# Interface changes in an antibody Fv designed against ribosomal protein uL29

The target is uL29, a protein of the large ribosomal subunit of *Parabacteroides distasonis*.

Target sequence: MKIAEIRELSTKELLERVDAEVAAYDQKKINHSISPMDNPSQIKQQRRLIARMKTELRQRELNNK

Starting Fv: VH: EVQLVQSGAEVKKPGASVKVSCKASGYTLSSYIMHWVRQAPGQGLEWIGYIFQRIDFITYRRKFQGRVTMTADTSTSTVYMELSSLRSEDTAVYYCARDYKRGDSTFGLDYWGQGTLVTVSS VL: DVQVTQSPSSLSASVGDRVTITCRSSQSLLLSSGKNSLSWYLHKPGKAPQLLIYEASTRLSGVPDRFSGSGSGTDFTLTISSLQPEDFATYYCQQAFGMSRTFGQGTKVEIK

Here is the predicted structure of the unmutated complex.
Amino acid sequence: MKIAEIRELSTKELLERVDAEVAAYDQKKINHSISPMDNPSQIKQQRRLIARMKTELRQRELNNK
Amino acid sequence: EVQLVQSGAEVKKPGASVKVSCKASGYTLSSYIMHWVRQAPGQGLEWIGYIFQRIDFITYRRKFQGRVTMTADTSTSTVYMELSSLRSEDTAVYYCARDYKRGDSTFGLDYWGQGTLVTVSS
Amino acid sequence: DVQVTQSPSSLSASVGDRVTITCRSSQSLLLSSGKNSLSWYLHKPGKAPQLLIYEASTRLSGVPDRFSGSGSGTDFTLTISSLQPEDFATYYCQQAFGMSRTFGQGTKVEIK
């Protein structure tokens, strides 16, 4: 998901998307711990996506949006 | 049955801090946004901020930045709001309120605590 | 911040009257889903506020049919089609589009 697509989301939509991505990330971590997956780079990519979306939320807080 | 039960009334002096608790039952605390809202005598509802524990995100209204801290304890299913450097204008009823229901796309404050009166007087 | 302004600030009405309260937002509350991020609350002294309407027009389960919400974008209306004795209260709109969750200043509905 590109930064431009993240910025197009309303704050309500962005919060919902972060929650969905965190839930998916947590499930991937559980599955990997129980039965190691063959592509752990997906976990890292998803963590980076979550971080980018949280950064956007924080920027909106700072900019009073 | 969803319930939010808040701690009891507090009387504080100017400059003190107050910590109000909100114990949630009937649902998983971390899965929903918890808001704090207050109403001073003769005034409207004023939003303070929220905590969304599952995504580790907290935000406060700018006027409260630096004076308010929200925390959650999932083991006791309790959210806390601490307001420091109290002034007389902080006298109000403080409410916790649940938001956001995943899957139904609700951004309404559907369940509220009973309110906690905080009185700040010399 | 997204600002919301209610009108009127207060009104007097009789049981059975049709009551209309408006809420105007400083920017559109319309989401990409086609839903509007606006809610209406009822608040009586000594009680917690109660959610009536969310997404501009959806009644919360258990809220009587006499309450209805309408509008889109920046202009929203709460209508009570036939005022009942229990409806004398202060009503608030609230936006949930932005980071902050701004309430309107409230509309007090009083008995004539």
């Amino acid at each position: 998901m590109k930064i431009a697509e993240i910025r197009e989301l309303s704050t309500k939509e962005l919060l919902e998307r972060v929650d969905a991505e965190v839930a998916a990330y947590d499930q991937k971590k559980i599955n990997h711990s129980i039965s190691p997956m063959d592509n752990p780079s997906q976990i890292k990519q998803q963590r980076r996506l979550i971080a980018r979306m949280k950064t956007e939320l924080r920027q909106r807080e700072l900019n009073n949006k | 049955e969803v319930q939010l039960v808040q701690s009891g009334a507090e009387v504080k002096k100017p400059g003190a801090s107050v910590k109000v608790s909100c114990k949630a039952s009937g649902y998983t605390l971390s899965s929903y946004i918890m808001h704090w809202v207050r109403q001073a005598p003769g005034q409207g509802l004023e939003w303070i901020g929220y905590i969304f524990q599952r995504i580790d995100f907290i935000t406060y209204r700018r006027k409260f930045q630096g004076r308010v801290t929200m925390t959650a304890d999932t083991s006791t299913s309790t959210v806390y709001m601490e307001l420091s450097s109290l002034r007389s204008e902080d006298t109000a009823v403080y409410y916790c309120a649940r938001d956001y229901k995943r899957g139904d796309s609700t951004f309404g404050l559907d369940y509220w605590g009973q309110g906690t009166l905080v009185t700040v007087s010399s | 911040d997204v600002q919301v302004t209610q009108s009127p600030s207060s009104l007097s009405a009789s049981v059975g009257d049709r009551v209309t309260i408006t809420c105007r937002s400083s920017q559109s509350l319309l989401l990409s889903s086609g839903k509007n991020s606006l809610s209406w609350y009822l608040h009586k002294p000594g009680k917690a506020p109660q959610l009536l309407i969310y997404e501009a027009s959806t009644r919360l389960s258990g809220v009587p049919d006499r309450f209805s919400g309408s509008g889109s974008g920046t202009d929203f209306t709460l209508t009570i089609s036939s005022l009942q004795p229990e409806d004398f209260a202060t009503y608030y709109c609230q936006q949930a589009f932005g980071m902050s969750r701004t309430f309107g200043q409230g509309t007090k509905v009083e008995i004539k």

The site spans two helical stretches, T11 to A23 and K54 to L62, and adjoining loop residues. Nonpolar side chains such as L15, V18, V22 and L57 lie among charged ones, including K12, E16, D19, R58 and E61.

Binder residues carry the prefix H: (heavy chain) or L: (light chain), and target residues have none. Numbering is sequential along each chain and follows no antibody scheme. All structures and effects described here are computational predictions, evaluated at the interface rather than measured. Each mutant is made from, and compared with, the parent sequence, meaning the best design so far.

## 1. H:T59→Y, H:R102→Y and L:M99→H

The predicted effect of these changes on affinity is detrimental. In CDR-H2, H:Y59 trades a hydrogen bond to E61 for packing there and a bond to N64. In CDR-H3, H:Y102 extends its packing from D19 to E16 and A20. In CDR-L3, L:H99 keeps T11 and bonds to the L57 backbone, but loses methionine's packing against L57, R60 and E61. That loss may outweigh the gains, although no change is isolated.

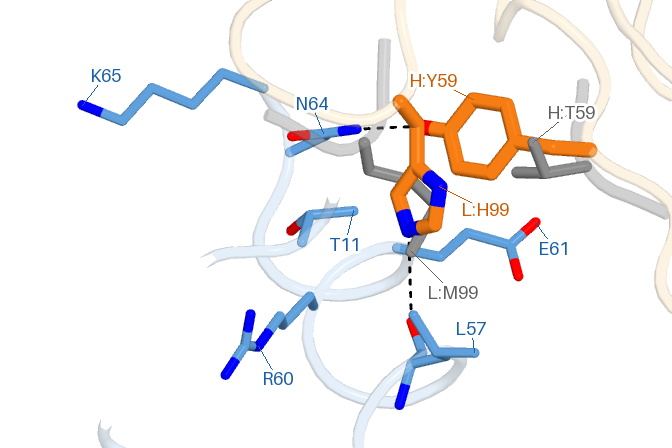
L:M99→H and H:T59→Y with target T11, L57, E61 and N64, showing old side chains in gray, new ones in orange and target residues in blue. Throughout, dashed lines are the polar contacts of just the one model drawn; the text counts only contacts that most of the models share.

## 2. H:Y100→F

For this mutant, modelled binding shows a probable loss relative to the parent sequence. Without its hydroxyl, the CDR-H3 ring touches K12 and L15 as well as E16, while L:S32 loses a hydrogen bond to E13. The extra packing may not repay that polar contact, and tyrosine stays.

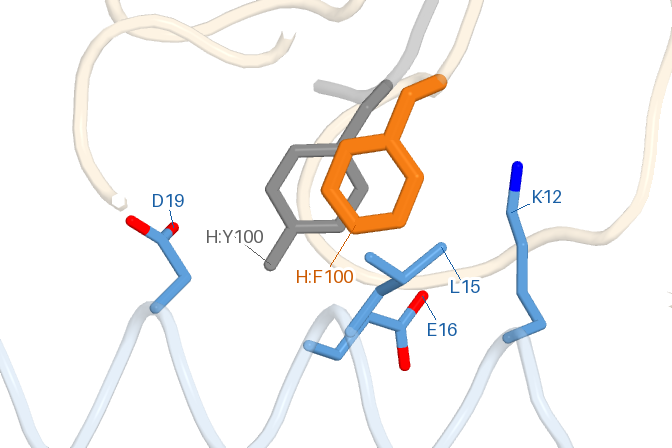
H:Y100→F with target K12, L15, E16 and D19.

## 3. L:F97→I

With this change, predicted affinity improves over the parent sequence. Isoleucine at this CDR-L3 position still rests against S10 and adds a backbone-to-backbone hydrogen bond with K12. It plausibly lets the loop settle against the start of the helix. The change is carried forward.

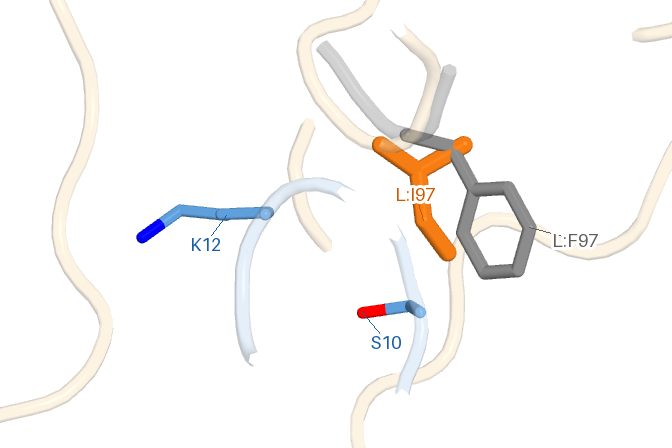
L:F97→I with target S10 and K12.

## 4. H:D56→N, H:D104→R and H:S105→Q

Together, these changes are expected to worsen binding. H:N56 in CDR-H2 and H:Q105 in CDR-H3 only graze K54 and E16, respectively, as their predecessors do. H:R104 reaches A20, whereas aspartate merely brushes E16. Elsewhere, H:I55 gains contact with L15 and L:D1 loses a hydrogen bond to N64. These shifts do not clearly explain the result, and the parent sequence stands.

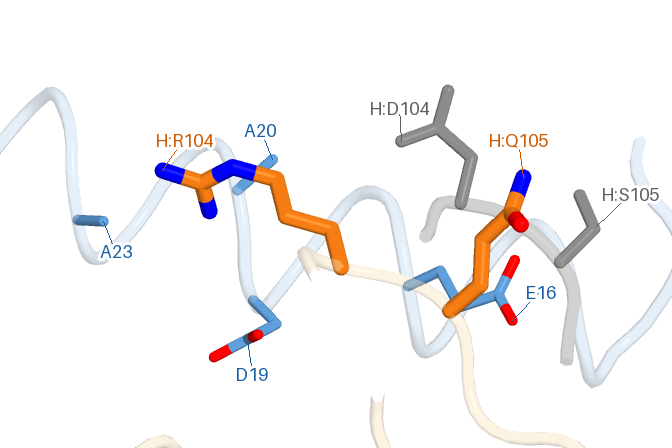
H:D104→R and H:S105→Q with target E16, D19, A20 and A23, the old binder overlaid on the new pose.

## 5. H:D99→E, H:D104→F and H:T106→L

This CDR-H3 mutant is predicted to bind more tightly than the parent sequence. H:F104 replaces a marginal contact with packing across D19, A20 and A23, where small alanines leave room for a ring. H:L106 keeps the backbone hydrogen bond to K12, adds one to E16, and lies against L15 and E16. Neither H:D99 nor H:E99 makes a consistent target contact.

Better nonpolar coverage of the helix is a likely cause, perhaps helped by removing a negative charge near E16 and D19. Individual contributions are unresolved, and all three changes are carried forward.

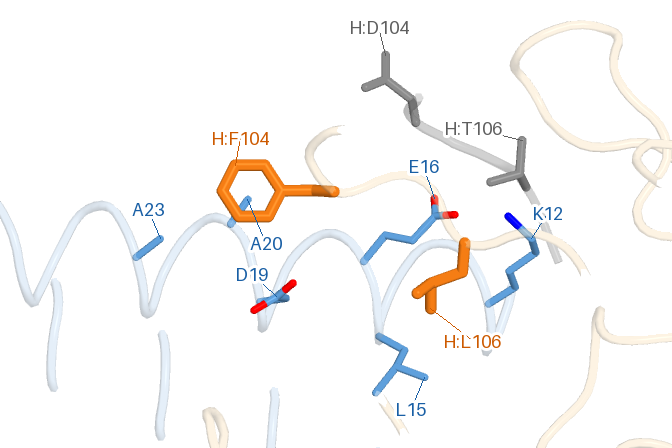
H:T106→L and H:D104→F with target K12, L15, E16, D19, A20 and A23.

## 6. H:I58→E, L:I97→W and L:M99→N

No net effect on affinity is expected from these changes. H:E58 in CDR-H2 adds a salt bridge to R58, and L:W97 adds a backbone hydrogen bond with T11. L:N99 bonds to the K65 backbone but gives up packing against T11 and L57, while H:T59 loses its bond to E61. Gains and losses appear to cancel, and the changes are not kept.

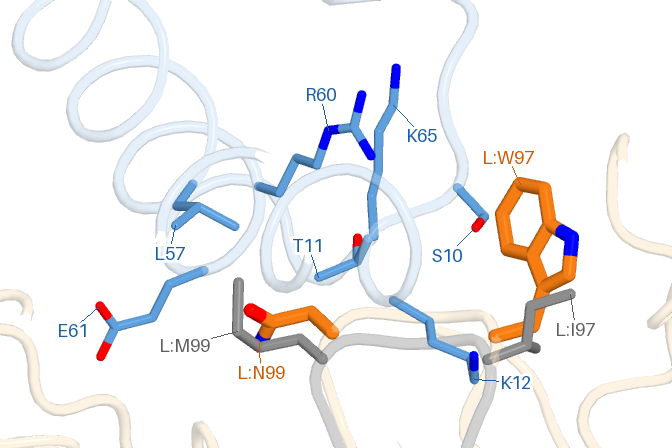
L:M99→N and L:I97→W with target S10, T11, K12, L57, E61 and K65.

## 7. H:I55→N

Modelled binding for this mutant shows a large loss relative to the parent sequence. H:I55 in CDR-H2 sits against V18, D19 and V22 and makes a backbone hydrogen bond to K54. With asparagine, the Fv cannot be placed reliably on the target. Asparagine is not much smaller but is polar, which suggests that the two valines need a hydrophobic partner.

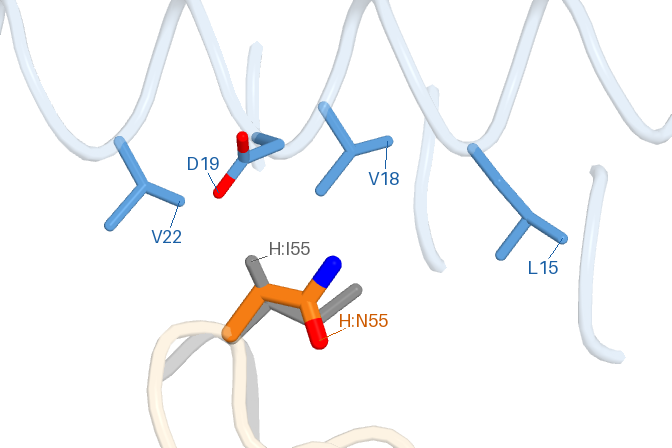
H:I55→N with target L15, V18, D19 and V22.

## 8. H:S105→R

With this change, predicted affinity stays about level with the parent sequence. Serine scarcely reaches E16, whereas arginine forms a salt bridge with it but also approaches the positive K12. Repulsion may offset the attraction, and serine is retained.

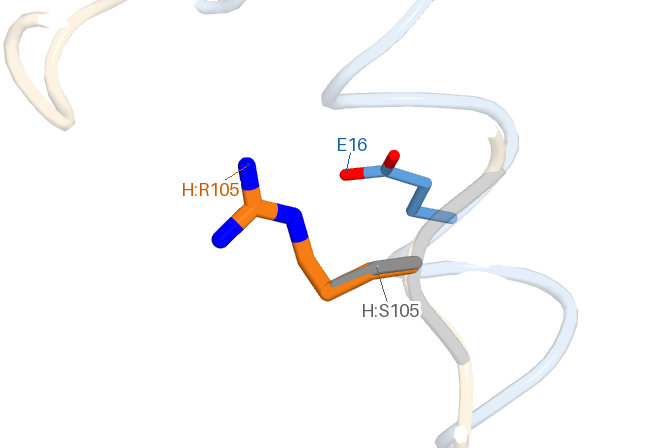
H:S105→R with target E16.

## 9. L:S32→R, L:I97→V and L:M99→I

This combination is predicted to weaken binding. In CDR-L1, L:R32 reaches E8 but loses serine's side-chain hydrogen bond to E13. L:V97 keeps the backbone bond with K12 yet no longer packs against S10, and L:I99 loses L57 and R60. Contacts from H:F57 and H:I58 to R58 also disappear. The shorter CDR-L3 side chains may lack the necessary reach, although their effect cannot be separated from that of L:R32.

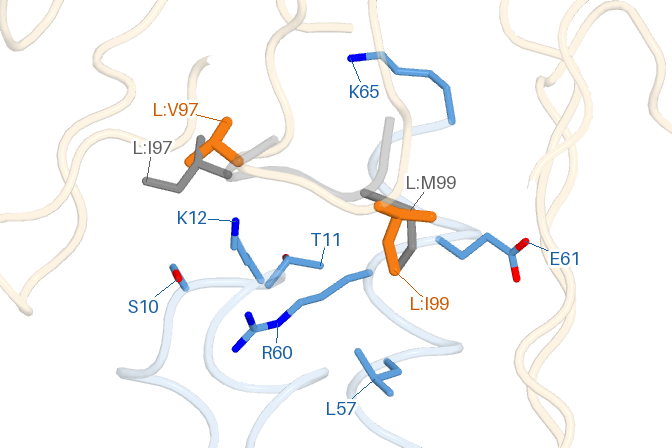
L:M99→I and L:I97→V with target S10, T11, K12, L57, R60 and E61.

## 10. H:I55→E

This mutant is predicted to bind far more loosely than the parent sequence. No dependable binding geometry emerges, so new contacts cannot be assigned. Glutamate would bring a negative charge beside D19, but neutral asparagine also fares badly here. Loss of hydrophobic packing against V18 and V22 is the simpler shared explanation.

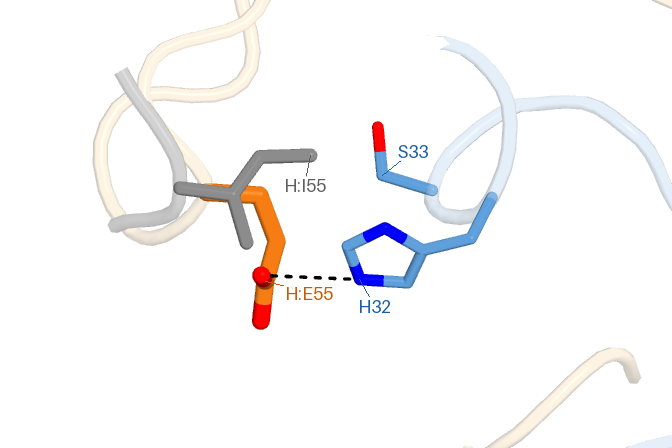
H:I55→E with target residues H32 and S33, the old binder overlaid on the new pose.

## 11. H:Y50→F, L:I97→Q and L:M99→N

The computed effect of these changes on affinity is detrimental. H:F50 in CDR-H2 turns a glancing contact with L15 into packing. However, L:Q97 only skims S10 to K12 and lacks the backbone bond, while L:N99 forms hydrogen bonds to T11 and the R60 backbone but leaves L57 and E61. CDR-H2 also loses contacts with R58 and E61. Because L:N99 is tolerated in mutant 6, its effect may depend on the accompanying changes.

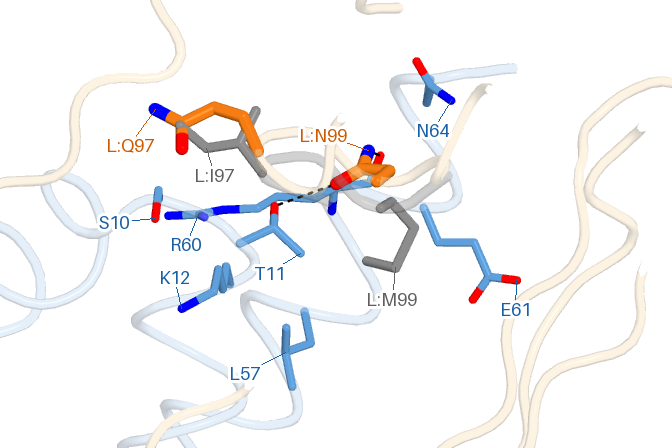
L:M99→N and L:I97→Q with target S10, T11, K12, L57, R60 and N64.

## 12. H:F57→Y, H:I58→K and H:F104→L

For this mutant, predicted binding falls below that of the parent sequence. H:Y57 preserves packing against L57 and R58, and H:K58 preserves the backbone bond to R58. H:L104 touches A20 but no longer D19 or A23, and L:M99 loses T11 and L57. Reduced coverage of the helices is a plausible cause, though it cannot be assigned to a single change.

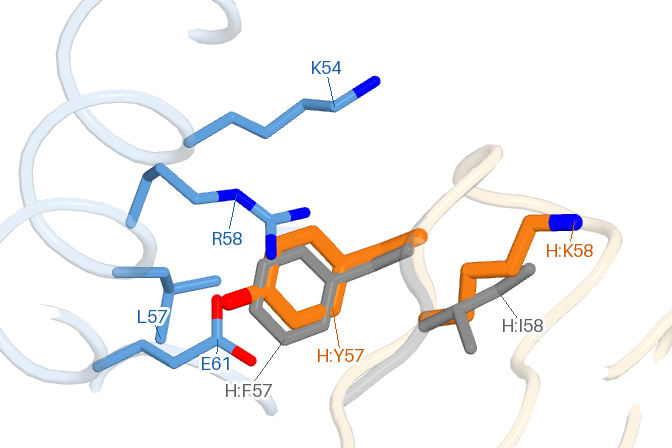
H:F57→Y and H:I58→K with target K54, L57, R58 and E61.

## 13. L:G98→A

With this change, predicted affinity improves slightly over the parent sequence. Glycine at this CDR-L3 position brushes T11, and alanine brushes both T11 and K65. Such faint contacts explain little, although alanine may help by restricting the loop's flexibility. The change is carried forward.

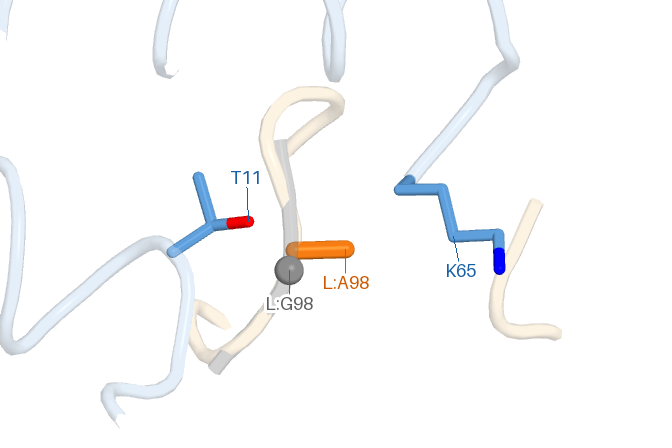
L:G98→A with target T11 and K65.

## 14. H:R54→H, H:L106→M and L:S32→N

These changes are expected to leave binding about the same. In CDR-H2, H:H54 exchanges the salt bridge with D19 for a hydrogen bond and packing along D19, V22 and A23. H:M106 keeps leucine's contacts and adds D19. L:N32 retains the bonds to E13 and adds one to the E8 backbone. The additions may only compensate for the lost salt bridge, and the parent sequence is kept.

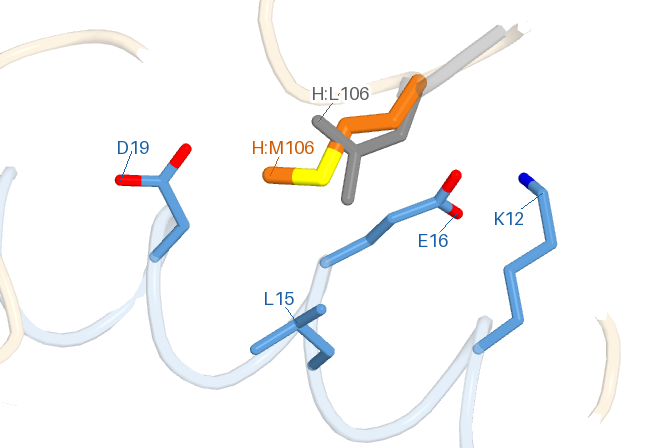
H:L106→M with target K12, L15, E16 and D19.

## Final design and interface preferences

Mutant 13 is the best design overall and is predicted to bind far better than the starting Fv, with a confidently modelled interface. It combines H:D99→E, H:D104→F, H:T106→L, L:F97→I and L:G98→A.

Final Fv: VH: EVQLVQSGAEVKKPGASVKVSCKASGYTLSSYIMHWVRQAPGQGLEWIGYIFQRIDFITYRRKFQGRVTMTADTSTSTVYMELSSLRSEDTAVYYCAREYKRGFSLFGLDYWGQGTLVTVSS VL: DVQVTQSPSSLSASVGDRVTITCRSSQSLLLSSGKNSLSWYLHKPGKAPQLLIYEASTRLSGVPDRFSGSGSGTDFTLTISSLQPEDFATYYCQQAIAMSRTFGQGTKVEIK

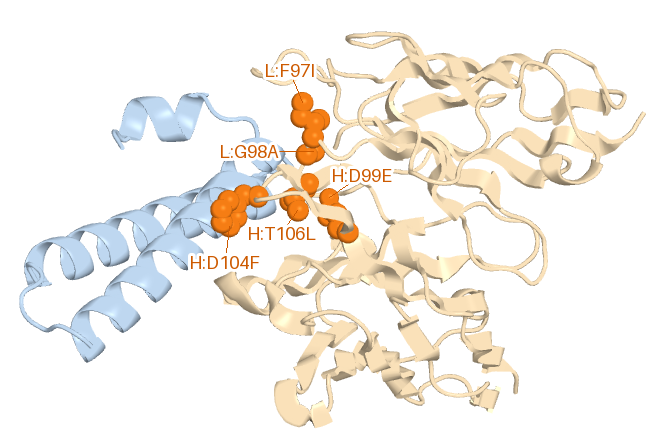
The final complex, with the target in pale blue, the binder in pale orange and side chains that differ from the start as orange spheres.

The predictions favor hydrophobic side chains laid along the target's helices. The clearest case is H:I55 against V18 and V22. Evidence from combined changes also supports an aromatic ring at H:104 over A20 and A23, leucine or methionine at H:106 beside L15, and a long, flexible L:M99 bridging T11 and L57. In the same light-chain loop, isoleucine is preferred to phenylalanine at L:97, and alanine slightly to glycine at L:98.

Around these positions, the favored design keeps H:F57 against L57 and R58, salt bridges from H:R54 and H:K101 to D19, and hydrogen bonds from L:S32 to E13, H:I58 to R58 and H:T59 to E61.

The predictions most strongly disfavor a polar or acidic residue at H:55. They also weigh against combinations that reduce packing at H:104 or in CDR-L3 without compensation. An added salt bridge brings no assured gain, particularly where opposite charges such as K12 and E16 sit side by side.